Reshaping an antibody against PhoP

Two helices and the loops beside them form the surface that this antibody Fv covers on its target, the bacterial alkaline phosphatase synthesis transcriptional regulatory protein PhoP. The patch is rich in alanines, with charged side chains scattered around them. Every structure and binding effect described here is computed, not measured.

Target sequence: MKKKVLVCDDEPHIAESVAYIVDSLGCECLTAVNGEEALQYARDELPEVLVLDVRMPKMDGYAVCAQLKSDVATAGIRIIMLTAFGQRRDEEASEAAGADEFMAKPFSPRRLRIRLGELLGVAERIR

Starting antibody: VH: EVQLVQSGAEVKKPGSSVKVSCKASGGILYVLPISWVRQAPGQGLEWMGVILPILDKTNYAQKFQGRVTITADESTSTAYMELSSLRSEDTAVYYCARLRNKDRTLGSWGQGTLVTVSS VL: NFMLTQPHSVSESPGKTVTISCTRSSGSIRSHGVQWYQQRPGSAPTTVIYEFRKRPSGVPDRFSGSIDSSSNSASLTISGLKTEDEADYYCQSVGNTTYYTVFGGGTKLTVL

Backbone model:
């Protein structure tokens, strides 16, 4: 079975960028455009990793993260928060909500690929 | 690091209530789950409940359901635990502790508040 | 609802190794996790092990944790025992669908 990554971001170009990176690692990418969808997909599909935008309509990424980490059934999902650049408060809030990692937007596709590969246990290609 | 500082010791009569405060610094209370744990003299640790401000949710141990109320005031960065209908067996040290959401660890503890219930 | 069972007390000589067990009555101990706390008289507990085997910064590597899924138990092991290790030790875990925390009954460690 391919390992699954869920991306939750309402910006199509971000979701497409993450999906491309996930495909390059040989993994399946699922996309949610809001927190409610993210919670539903996370519960139904139990992805290995969730890439989660902090700022979204209806339910922010901190609340999604806290909800998933508060339930033993979904607490094992590794969560990378996509945060606003340069804000230590956002990094502290991400950690407090239970995020495993955080990365400022705009993110480096190379750094994200490396971090996803490590979390998914996928071998890196040697150059 | 989050630091938790609790209100001072209290002596209470049976049948009254106590409200213990827990001020958090070095963090944002809105995203910090705060648990309350008590320890009667010579006894073990007993979990009372938790508040998760970000989810607007509280959970209480069944033993305390109906007598305990846990709240948070984000403007003062302070959590509260109120225990009503006090009895002598409620004499204990009451701790607040920050629950790390990621790994379910009680990672930072307040210094404890001794509540003595006597007639 | 579940219980965590610990021995009431253990004792051992300085320099030796002691192991404290923590058995979960229902639900998988692996799925729910286990933390260990040290408490000295008059002080708040402090974390010595979390997520079964991880040590917080400042905790000596002679403290270690392990899990046995077949017996649904976790263990705290202290090697090279020192007199300063004399304390009460508690394991802790959580329930399923709520933030529900349970502590073991505690184990008094005596270093003779």
């Amino acid at each position: 079975m391919k390992k699954k990554v869920l991306v939750c971001d309402d910006e199509p170009h971000i979701a497409e960028s993450v999906a491309y990176i996930v495909d390059s690692l040989g993994c399946e990418c699922l996309t949610a455009v809001n927190g409610e969808e993210a919670l539903q997909y996370a519960r139904d599909e139990l992805p290995e990793v969730l890439v989660l935008d902090v700022r979204m309509p209806k339910m922010d990424g901190y609340a999604v993260c806290a909800q998933l980490k508060s339930d033993v059934a979904t607490a094992g999902i590794r969560i990378i928060m996509l945060t606003a650049f340069g804000q230590r408060r956002d990094e502290e809030a991400s950690e407090a909500a239970g995020a495993d990692e955080f990365m400022a937007k705009p993110f480096s596709p190379r750094r994200l690929r490396i971090r996803l590969g490590e979390l998914l246990g996928v071998a890196e290609r040697i150059r | 690091e989050v630091q938790l500082v609790q209100s001072g010791a209290e002596v209470k009569k049976p049948g009254s209530s106590v409200k213990v405060s827990c001020k958090a610094s070095g963090g944002i209370l809105y995203v910090l789950p705060i648990s309350w744990v008590r320890q009667a003299p010579g006894q073990g640790l007993e979990w009372m409940g938790v508040i998760l401000p970000i989810l607007d949710k509280t959970n209480y141990a069944q033993k305390f359901q109906g007598r305990v109320t846990i709240t948070a005031d984000e403007s003062t960065s302070t959590a509260y635990m109120e225990l009503s209908s006090l009895r002598s067996e409620d004499t204990a040290v009451y701790y607040c502790a920050r629950l790390r959401n990621k790994d379910r660890t009680l990672g930072s503890w307040g210094q404890g508040t001794l509540v003595t219930v006597s007639s | 609802n579940f219980m965590l069972t610990q021995p009431h007390s253990v004792s051992e000589s300085p320099g030796k190794t002691v192991t404290i067990s923590c058995t979960r009555s229902s639900g998988s101990i692996r799925s729910h996790g286990v933390q260990w706390y040290q408490q000295r008289p008059g002080s708040a507990p402090t974390t010595v092990i979390y997520e079964f085997r991880k040590r917080p910064s400042g905790v000596p590597d002679r403290f270690s944790g392990s899990i046995d899924s077949s017996s649904n138990s976790a263990s705290l092991t202290i090697s090279g025992l020192k007199t300063e290790d004399e304390a009460d030790y508690y394991c802790q875990s959580v329930g399923n669908t709520t933030y529900y925390t349970v502590f073991g009954g505690g184990t008094k460690l005596t270093v003779l």

Numbering runs sequentially along each chain. Each mutant is built on, and compared with, the best design so far, called the incumbent.

What does heavy-chain Y30R do, given that Tyr30 in CDR-H1 has no stable contact with PhoP?

Prediction: The effect is strongly positive, and the mutant becomes the incumbent. Arg30 forms a salt bridge with PhoP's Asp60, so a long, positive side chain probably puts an idle position to work.

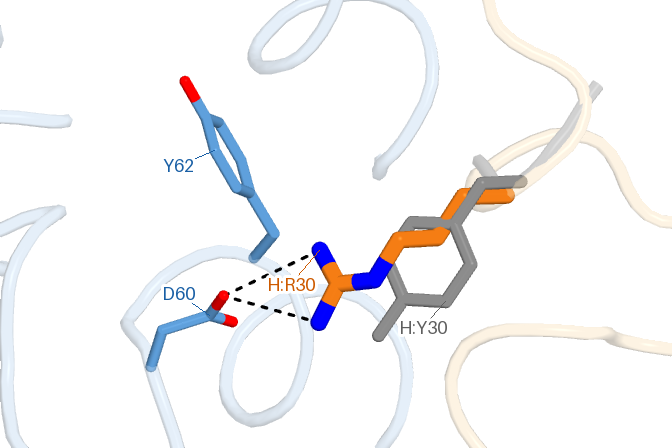
Heavy-chain Y30R near PhoP's Asp60 and Tyr62, with the old side chain gray, the new one orange and target residues blue. Each close-up shows one of several predicted models, with close polar atoms joined by dashes; the text goes by what most predictions agree on, which may be fewer bonds.

How do light-chain S31F and N96F fare together? Ser31 grazes PhoP's Val72, while Asn96 shares a backbone-to-backbone hydrogen bond with it.

Prediction: The pair is expected to diminish binding sharply and is dropped. Phe96 rests against Val72 without the hydrogen bond, Phe31 finds no lasting partner, and heavy-chain Lys102 loses PhoP's Asp100. The rings may be too bulky here.

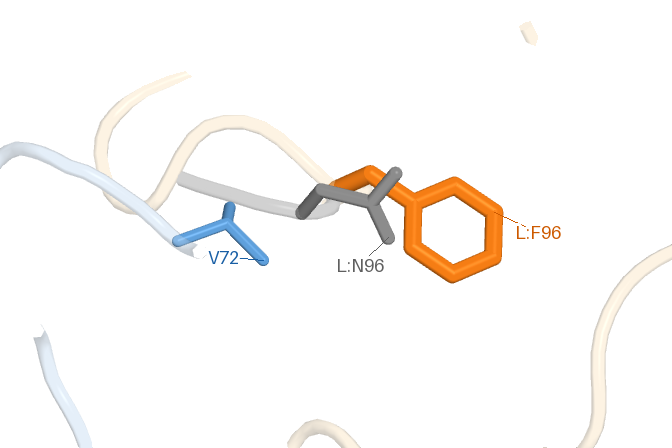
Light-chain N96F beside PhoP's Val72, with the old binder overlaid on the new pose.

What about heavy-chain R104W with light-chain S31R? Arg104 in CDR-H3 only brushes PhoP's Lys69, Val72 and Ala75, as Ser31 does Val72.

Prediction: The combination is helpful, and both mutations carry forward. Trp104 lies against Val72 and Ala75 and hydrogen-bonds to the Lys69 backbone, while Arg31 skims PhoP's Val72 and Ala73. Tryptophan, a broad nonpolar ring with a hydrogen-bond donor, plausibly suits this loop, though its contribution is not isolated.

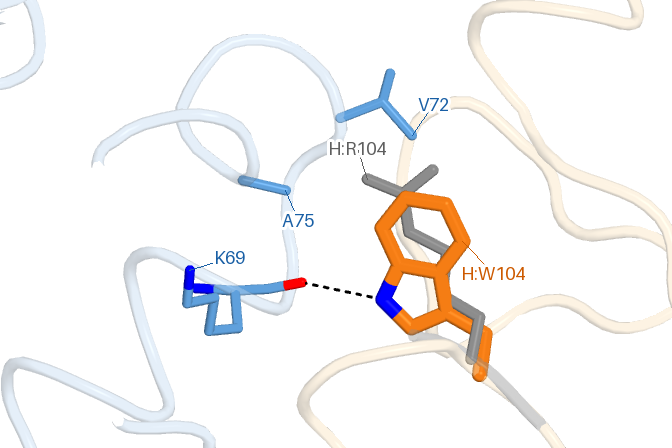
Heavy-chain R104W with PhoP's Lys69, Val72 and Ala75.

Does the charge reversal of light-chain R31D matter, where Arg31 just reaches PhoP's Val72 and Ala73?

Prediction: It is harmless but brings no gain, so the incumbent stays. Asp31 makes only glancing contact with Val72, suggesting that charge counts for little at this edge.

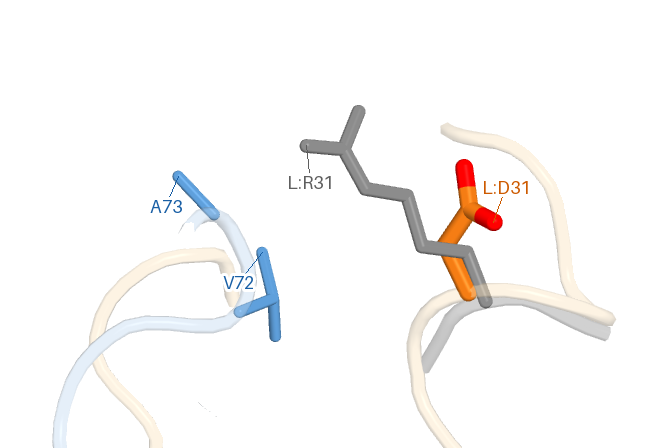
Light-chain R31D near PhoP's Val72 and Ala73.

What if that same arginine changes through light-chain R31V, alongside light-chain Y99F? Tyr99 in CDR-L3 sits against PhoP's Ser70.

Prediction: These mutations are expected to boost binding, and the mutant takes over as incumbent. Val31 settles onto PhoP's Val72 and Phe99 keeps Ser70, although light-chain Thr98 loses a hydrogen bond to the target's Lys69 backbone. A more nonpolar surface may help, but either mutation could be responsible.

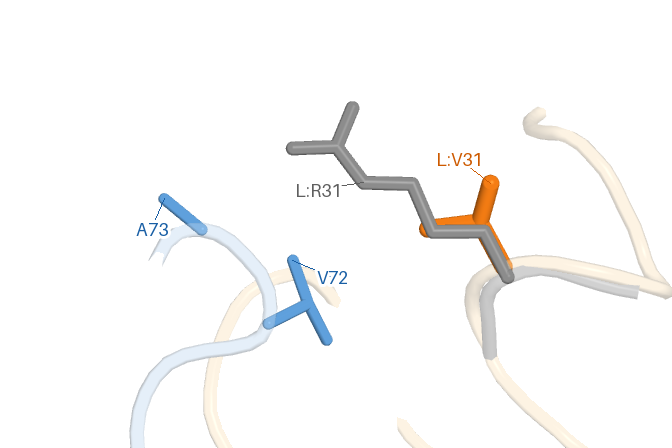
Light-chain R31V near PhoP's Val72 and Ala73.

What follows from heavy-chain R30E plus light-chain N96L? Arg30 pairs with PhoP's Asp60, and Asn96 bonds to the backbone of PhoP's Val72.

Prediction: The effect is strongly negative, and neither is kept. Leu96 preserves the backbone bond, but Glu30 gives up the salt bridge and merely grazes PhoP's Arg89. Losing the charge match is a likely cost.

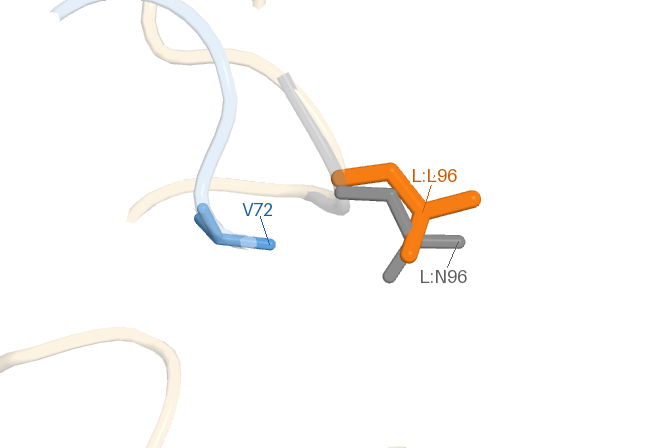
Light-chain N96L beside PhoP's Val72.

How does heavy-chain N101V perform alone? Asn101 in CDR-H3 hydrogen-bonds to the backbone of PhoP's Ala96 and leans on Ala97.

Prediction: Valine is very harmful, so asparagine stays. Val101 touches PhoP's Lys69, Ala97 and Gly98, but the Ala96 bond disappears, as does the bond from heavy-chain Trp104 to Lys69. Nonpolar contact apparently cannot replace asparagine's fit against exposed backbone.

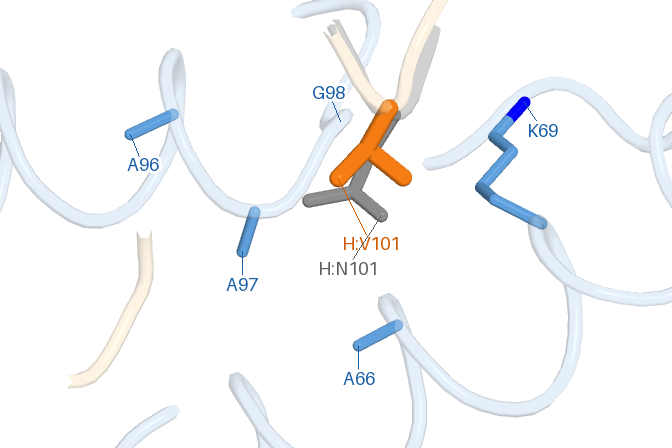
Heavy-chain N101V among PhoP's Lys69, Ala96, Ala97 and Gly98.

What happens with heavy-chain R30Y and light-chain T98V? Arg30 holds PhoP's Asp60, while Thr98 meets PhoP's Ser70 through close contact and a backbone hydrogen bond.

Prediction: Modelled binding diminishes, leaving the incumbent in place. Val98 retains both interactions, but Tyr30 has no stable partner and light-chain Phe99 slips off Ser70. The missing salt bridge probably contributes again.

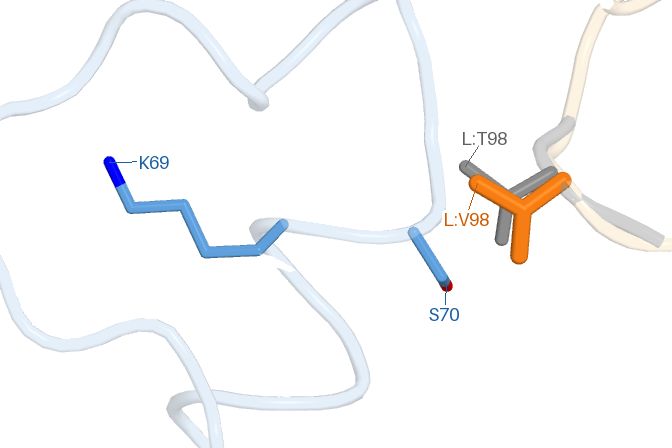
Light-chain T98V with PhoP's Lys69 and Ser70.

And heavy-chain L55F with K102A? Leu55 in CDR-H2 covers PhoP's Ala63, Ala66 and Gln67, and Lys102 lies along the target's Gly98 and Asp100.

Prediction: A large negative effect rules this mutant out. Phe55 keeps Ala63 and Gln67 but loses Ala66, and Ala102 hardly reaches Gly98. A flat ring may follow the helix less well, while alanine seems too short for the loop.

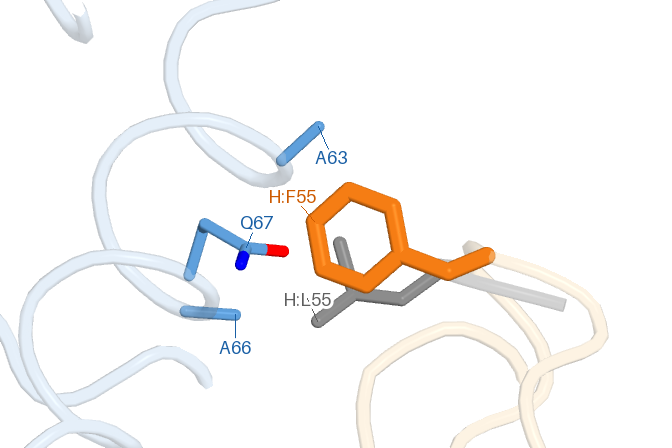
Heavy-chain L55F against PhoP's Ala63, Ala66 and Gln67.

What do heavy-chain V31M and N101T bring? Val31 touches PhoP's Ala96, and Asn101 bonds to that residue's backbone while contacting neighboring Ala97.

Prediction: Together they are harmful and are set aside. Met31 reaches PhoP's Tyr62, Ala93 and Ala97, and Thr101 keeps the hydrogen bond while adding the target's Lys69 and Gly98. Heavy-chain Lys102 loses PhoP's Asp100, but with so much gained, the contacts do not readily explain the result.

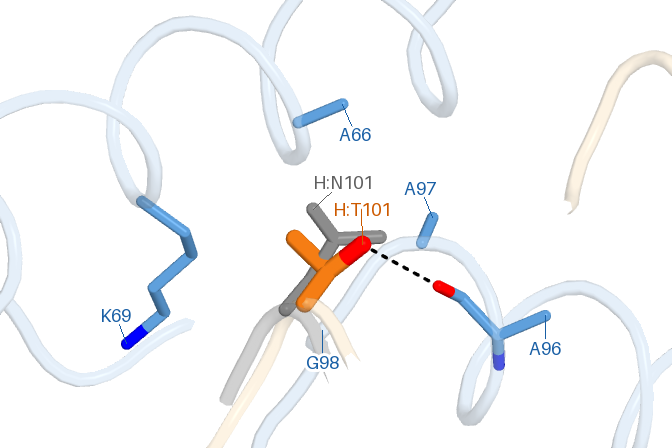
Heavy-chain N101T among PhoP's Lys69, Ala96, Ala97 and Gly98.

Does light-chain V31L make a difference, where Val31 rests on PhoP's Val72?

Prediction: The effect is neutral, and valine is retained. Leu31 only brushes Val72, which suggests that snug contact here is dispensable.

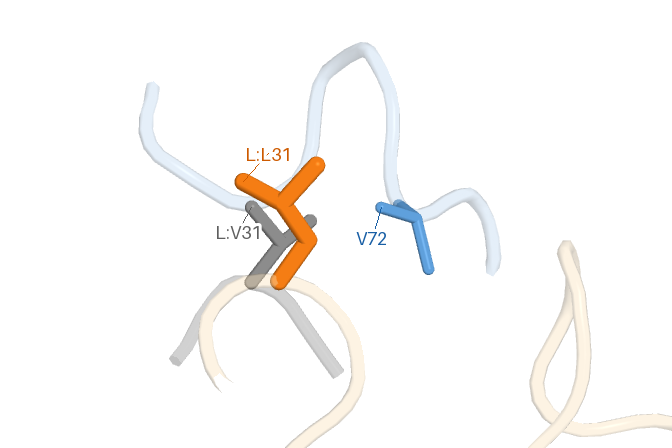
Light-chain V31L beside PhoP's Val72.

How does CDR-L3 respond to light-chain T97L and F99K? Thr97 skims PhoP's Ser70 and Asp71, and Phe99 presses on Ser70.

Prediction: Computed binding diminishes greatly, so the incumbent stands. Leu97 has no lasting contact, while Lys99 still meets Ser70. These small shifts explain little, although a positive charge near PhoP's Lys69 could be unfavorable.

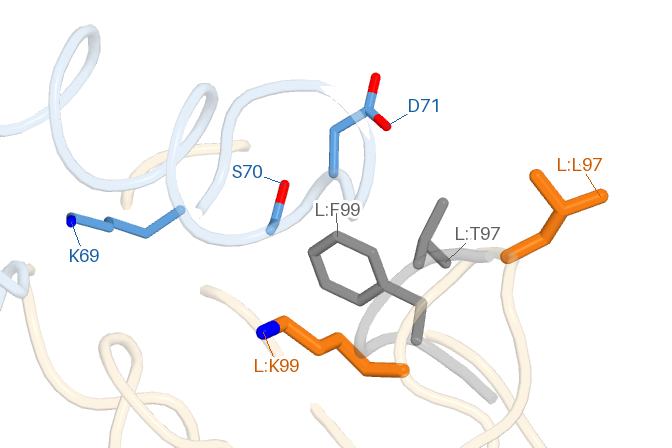
Light-chain F99K and T97L with PhoP's Lys69, Ser70 and Asp71.

What comes of heavy-chain R30N and V31L, replacing the partners of PhoP's Asp60 and Ala96 respectively?

Prediction: This mutant is very harmful and goes no further. Asn30 makes no stable contact, and Leu31 shifts to PhoP's Ala93. Short, neutral asparagine presumably cannot stand in for arginine, though leucine may share the blame.

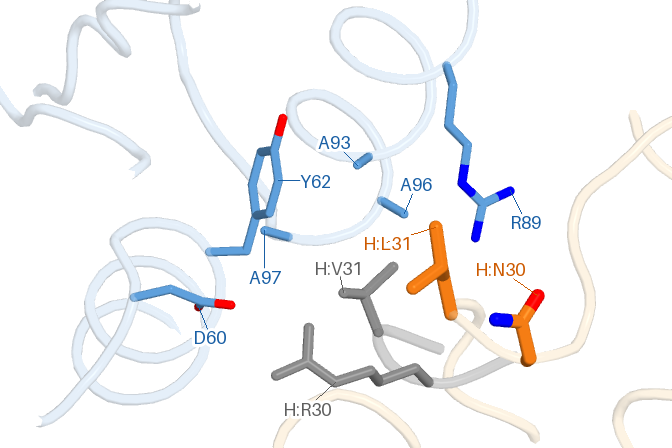
Heavy-chain V31L and R30N near PhoP's Asp60, Tyr62, Ala93 and Ala96.

Where do heavy-chain I54A and K102H lead? Ile54 lies against PhoP's Tyr62 and Ala63, and Lys102 against its Gly98 and Asp100.

Prediction: The effect is strongly negative, and both are discarded. His102 keeps lysine's contacts and adds a hydrogen bond to Asp100, but Ala54 scarcely reaches the helix, and heavy-chain Asn101 loses its bond to PhoP's Ala96. Those losses may outweigh the new bond.

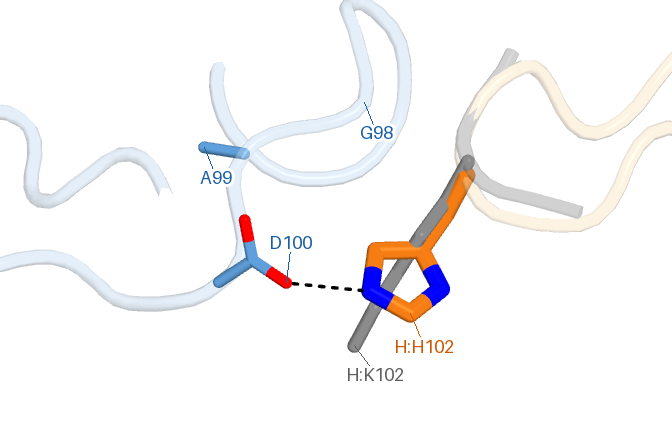
Heavy-chain K102H with PhoP's Gly98, Ala99 and Asp100.

How about heavy-chain L55Y with light-chain T97S? Leu55 spans PhoP's Ala63, Ala66 and Gln67, whereas Thr97 lightly touches its Ser70 and Asp71.

Prediction: Binding is expected to diminish steeply, and the incumbent remains. Tyr55 holds only Gln67, Ser97 grazes Ser70, and heavy-chain Lys102 comes away from PhoP's Gly98 and Asp100. As with phenylalanine, a ring may sit poorly over the alanines, though neither ring is tested alone.

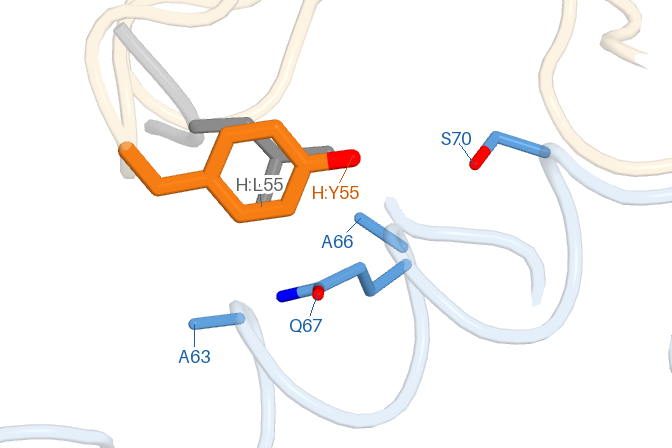
Heavy-chain L55Y near PhoP's Ala63, Ala66, Gln67 and Ser70.

What is the effect of heavy-chain D56G and light-chain R55W, when neither original residue has a stable contact with PhoP?

Prediction: They are harmless, without displacing the incumbent. Neither new residue engages the target, which probably explains the tolerance, even though light-chain Phe99 loses contact with PhoP's Ser70.

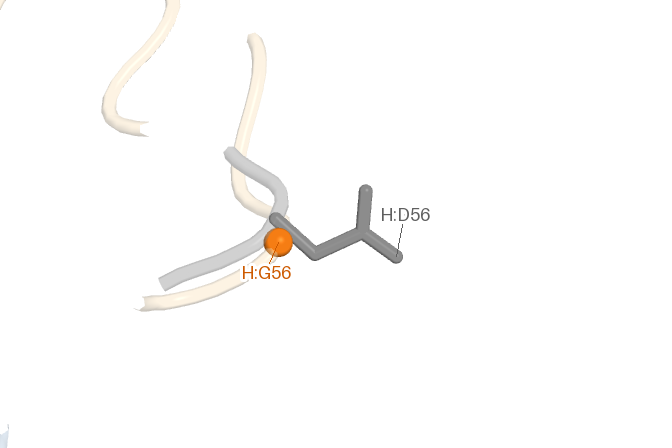
Heavy-chain D56G, with no target residue close enough to draw.

How do heavy-chain N101L and light-chain T97N compare with the incumbent? Asn101 engages PhoP's Ala96 backbone and Ala97, and Thr97 brushes its Ser70 and Asp71.

Prediction: The effect is negative, and neither carries forward. Leu101 contacts PhoP's Ala66 and Ala97 without the hydrogen bond, Asn97 skims Ser70, and heavy-chain Trp104 loses its bond to PhoP's Lys69. Taken with valine and threonine, this suggests that both the shape and the polarity of heavy-chain Asn101 matter.

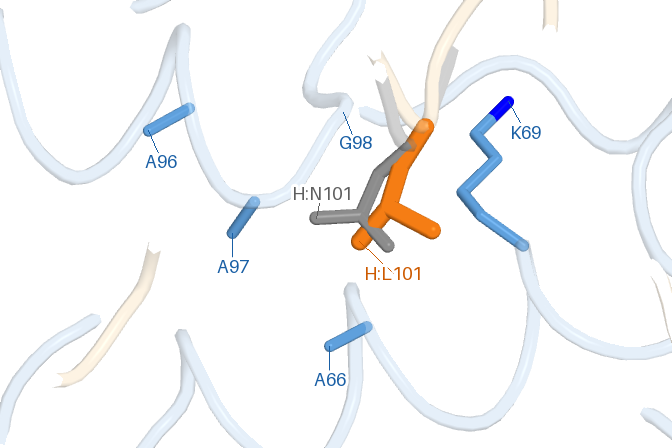
Heavy-chain N101L among PhoP's Ala66, Lys69, Ala96 and Ala97.

The best design overall carries heavy-chain Y30R and R104W with light-chain S31V and Y99F. It is predicted to bind far better than the start, with a confidently modelled interface.

Final antibody: VH: EVQLVQSGAEVKKPGSSVKVSCKASGGILRVLPISWVRQAPGQGLEWMGVILPILDKTNYAQKFQGRVTITADESTSTAYMELSSLRSEDTAVYYCARLRNKDWTLGSWGQGTLVTVSS VL: NFMLTQPHSVSESPGKTVTISCTRSSGSIRVHGVQWYQQRPGSAPTTVIYEFRKRPSGVPDRFSGSIDSSSNSASLTISGLKTEDEADYYCQSVGNTTFYTVFGGGTKLTVL

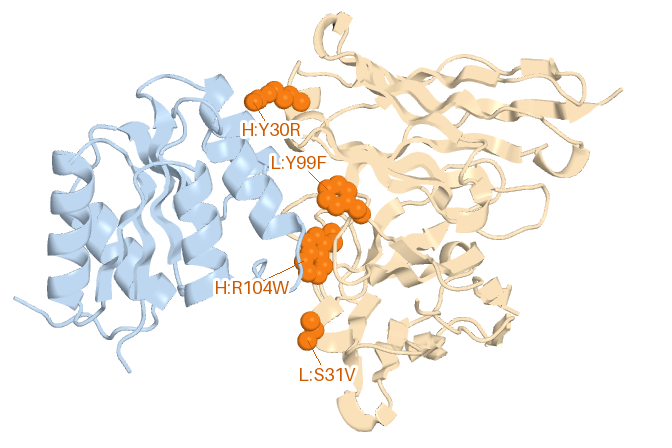
The whole final complex, with PhoP pale blue, the antibody pale orange and side chains that differ from the start as orange spheres.

For this target, the predictions most clearly favor a long, positive heavy-chain Arg30 opposite PhoP's Asp60, and a compact, polar heavy-chain Asn101 against the backbone of PhoP's Ala96. Paired mutations also support heavy-chain Trp104 over the target's Lys69, Val72 and Ala75, aliphatic heavy-chain Ile54 and Leu55 along the helix, and a long heavy-chain Lys102 beside PhoP's Gly98 and Asp100.

Light-chain Asn96 and Thr98 supply backbone hydrogen bonds to PhoP's Val72 and Ser70, flanked by light-chain His32 and Phe99, while light-chain position 31 tolerates several side chains. The predictions disfavor removing the salt bridge or replacing heavy-chain Asn101. Less certainly, they argue against rings at heavy-chain 55 or light-chain 96, alanine at heavy-chain 54 or 102, and lysine at light-chain 99.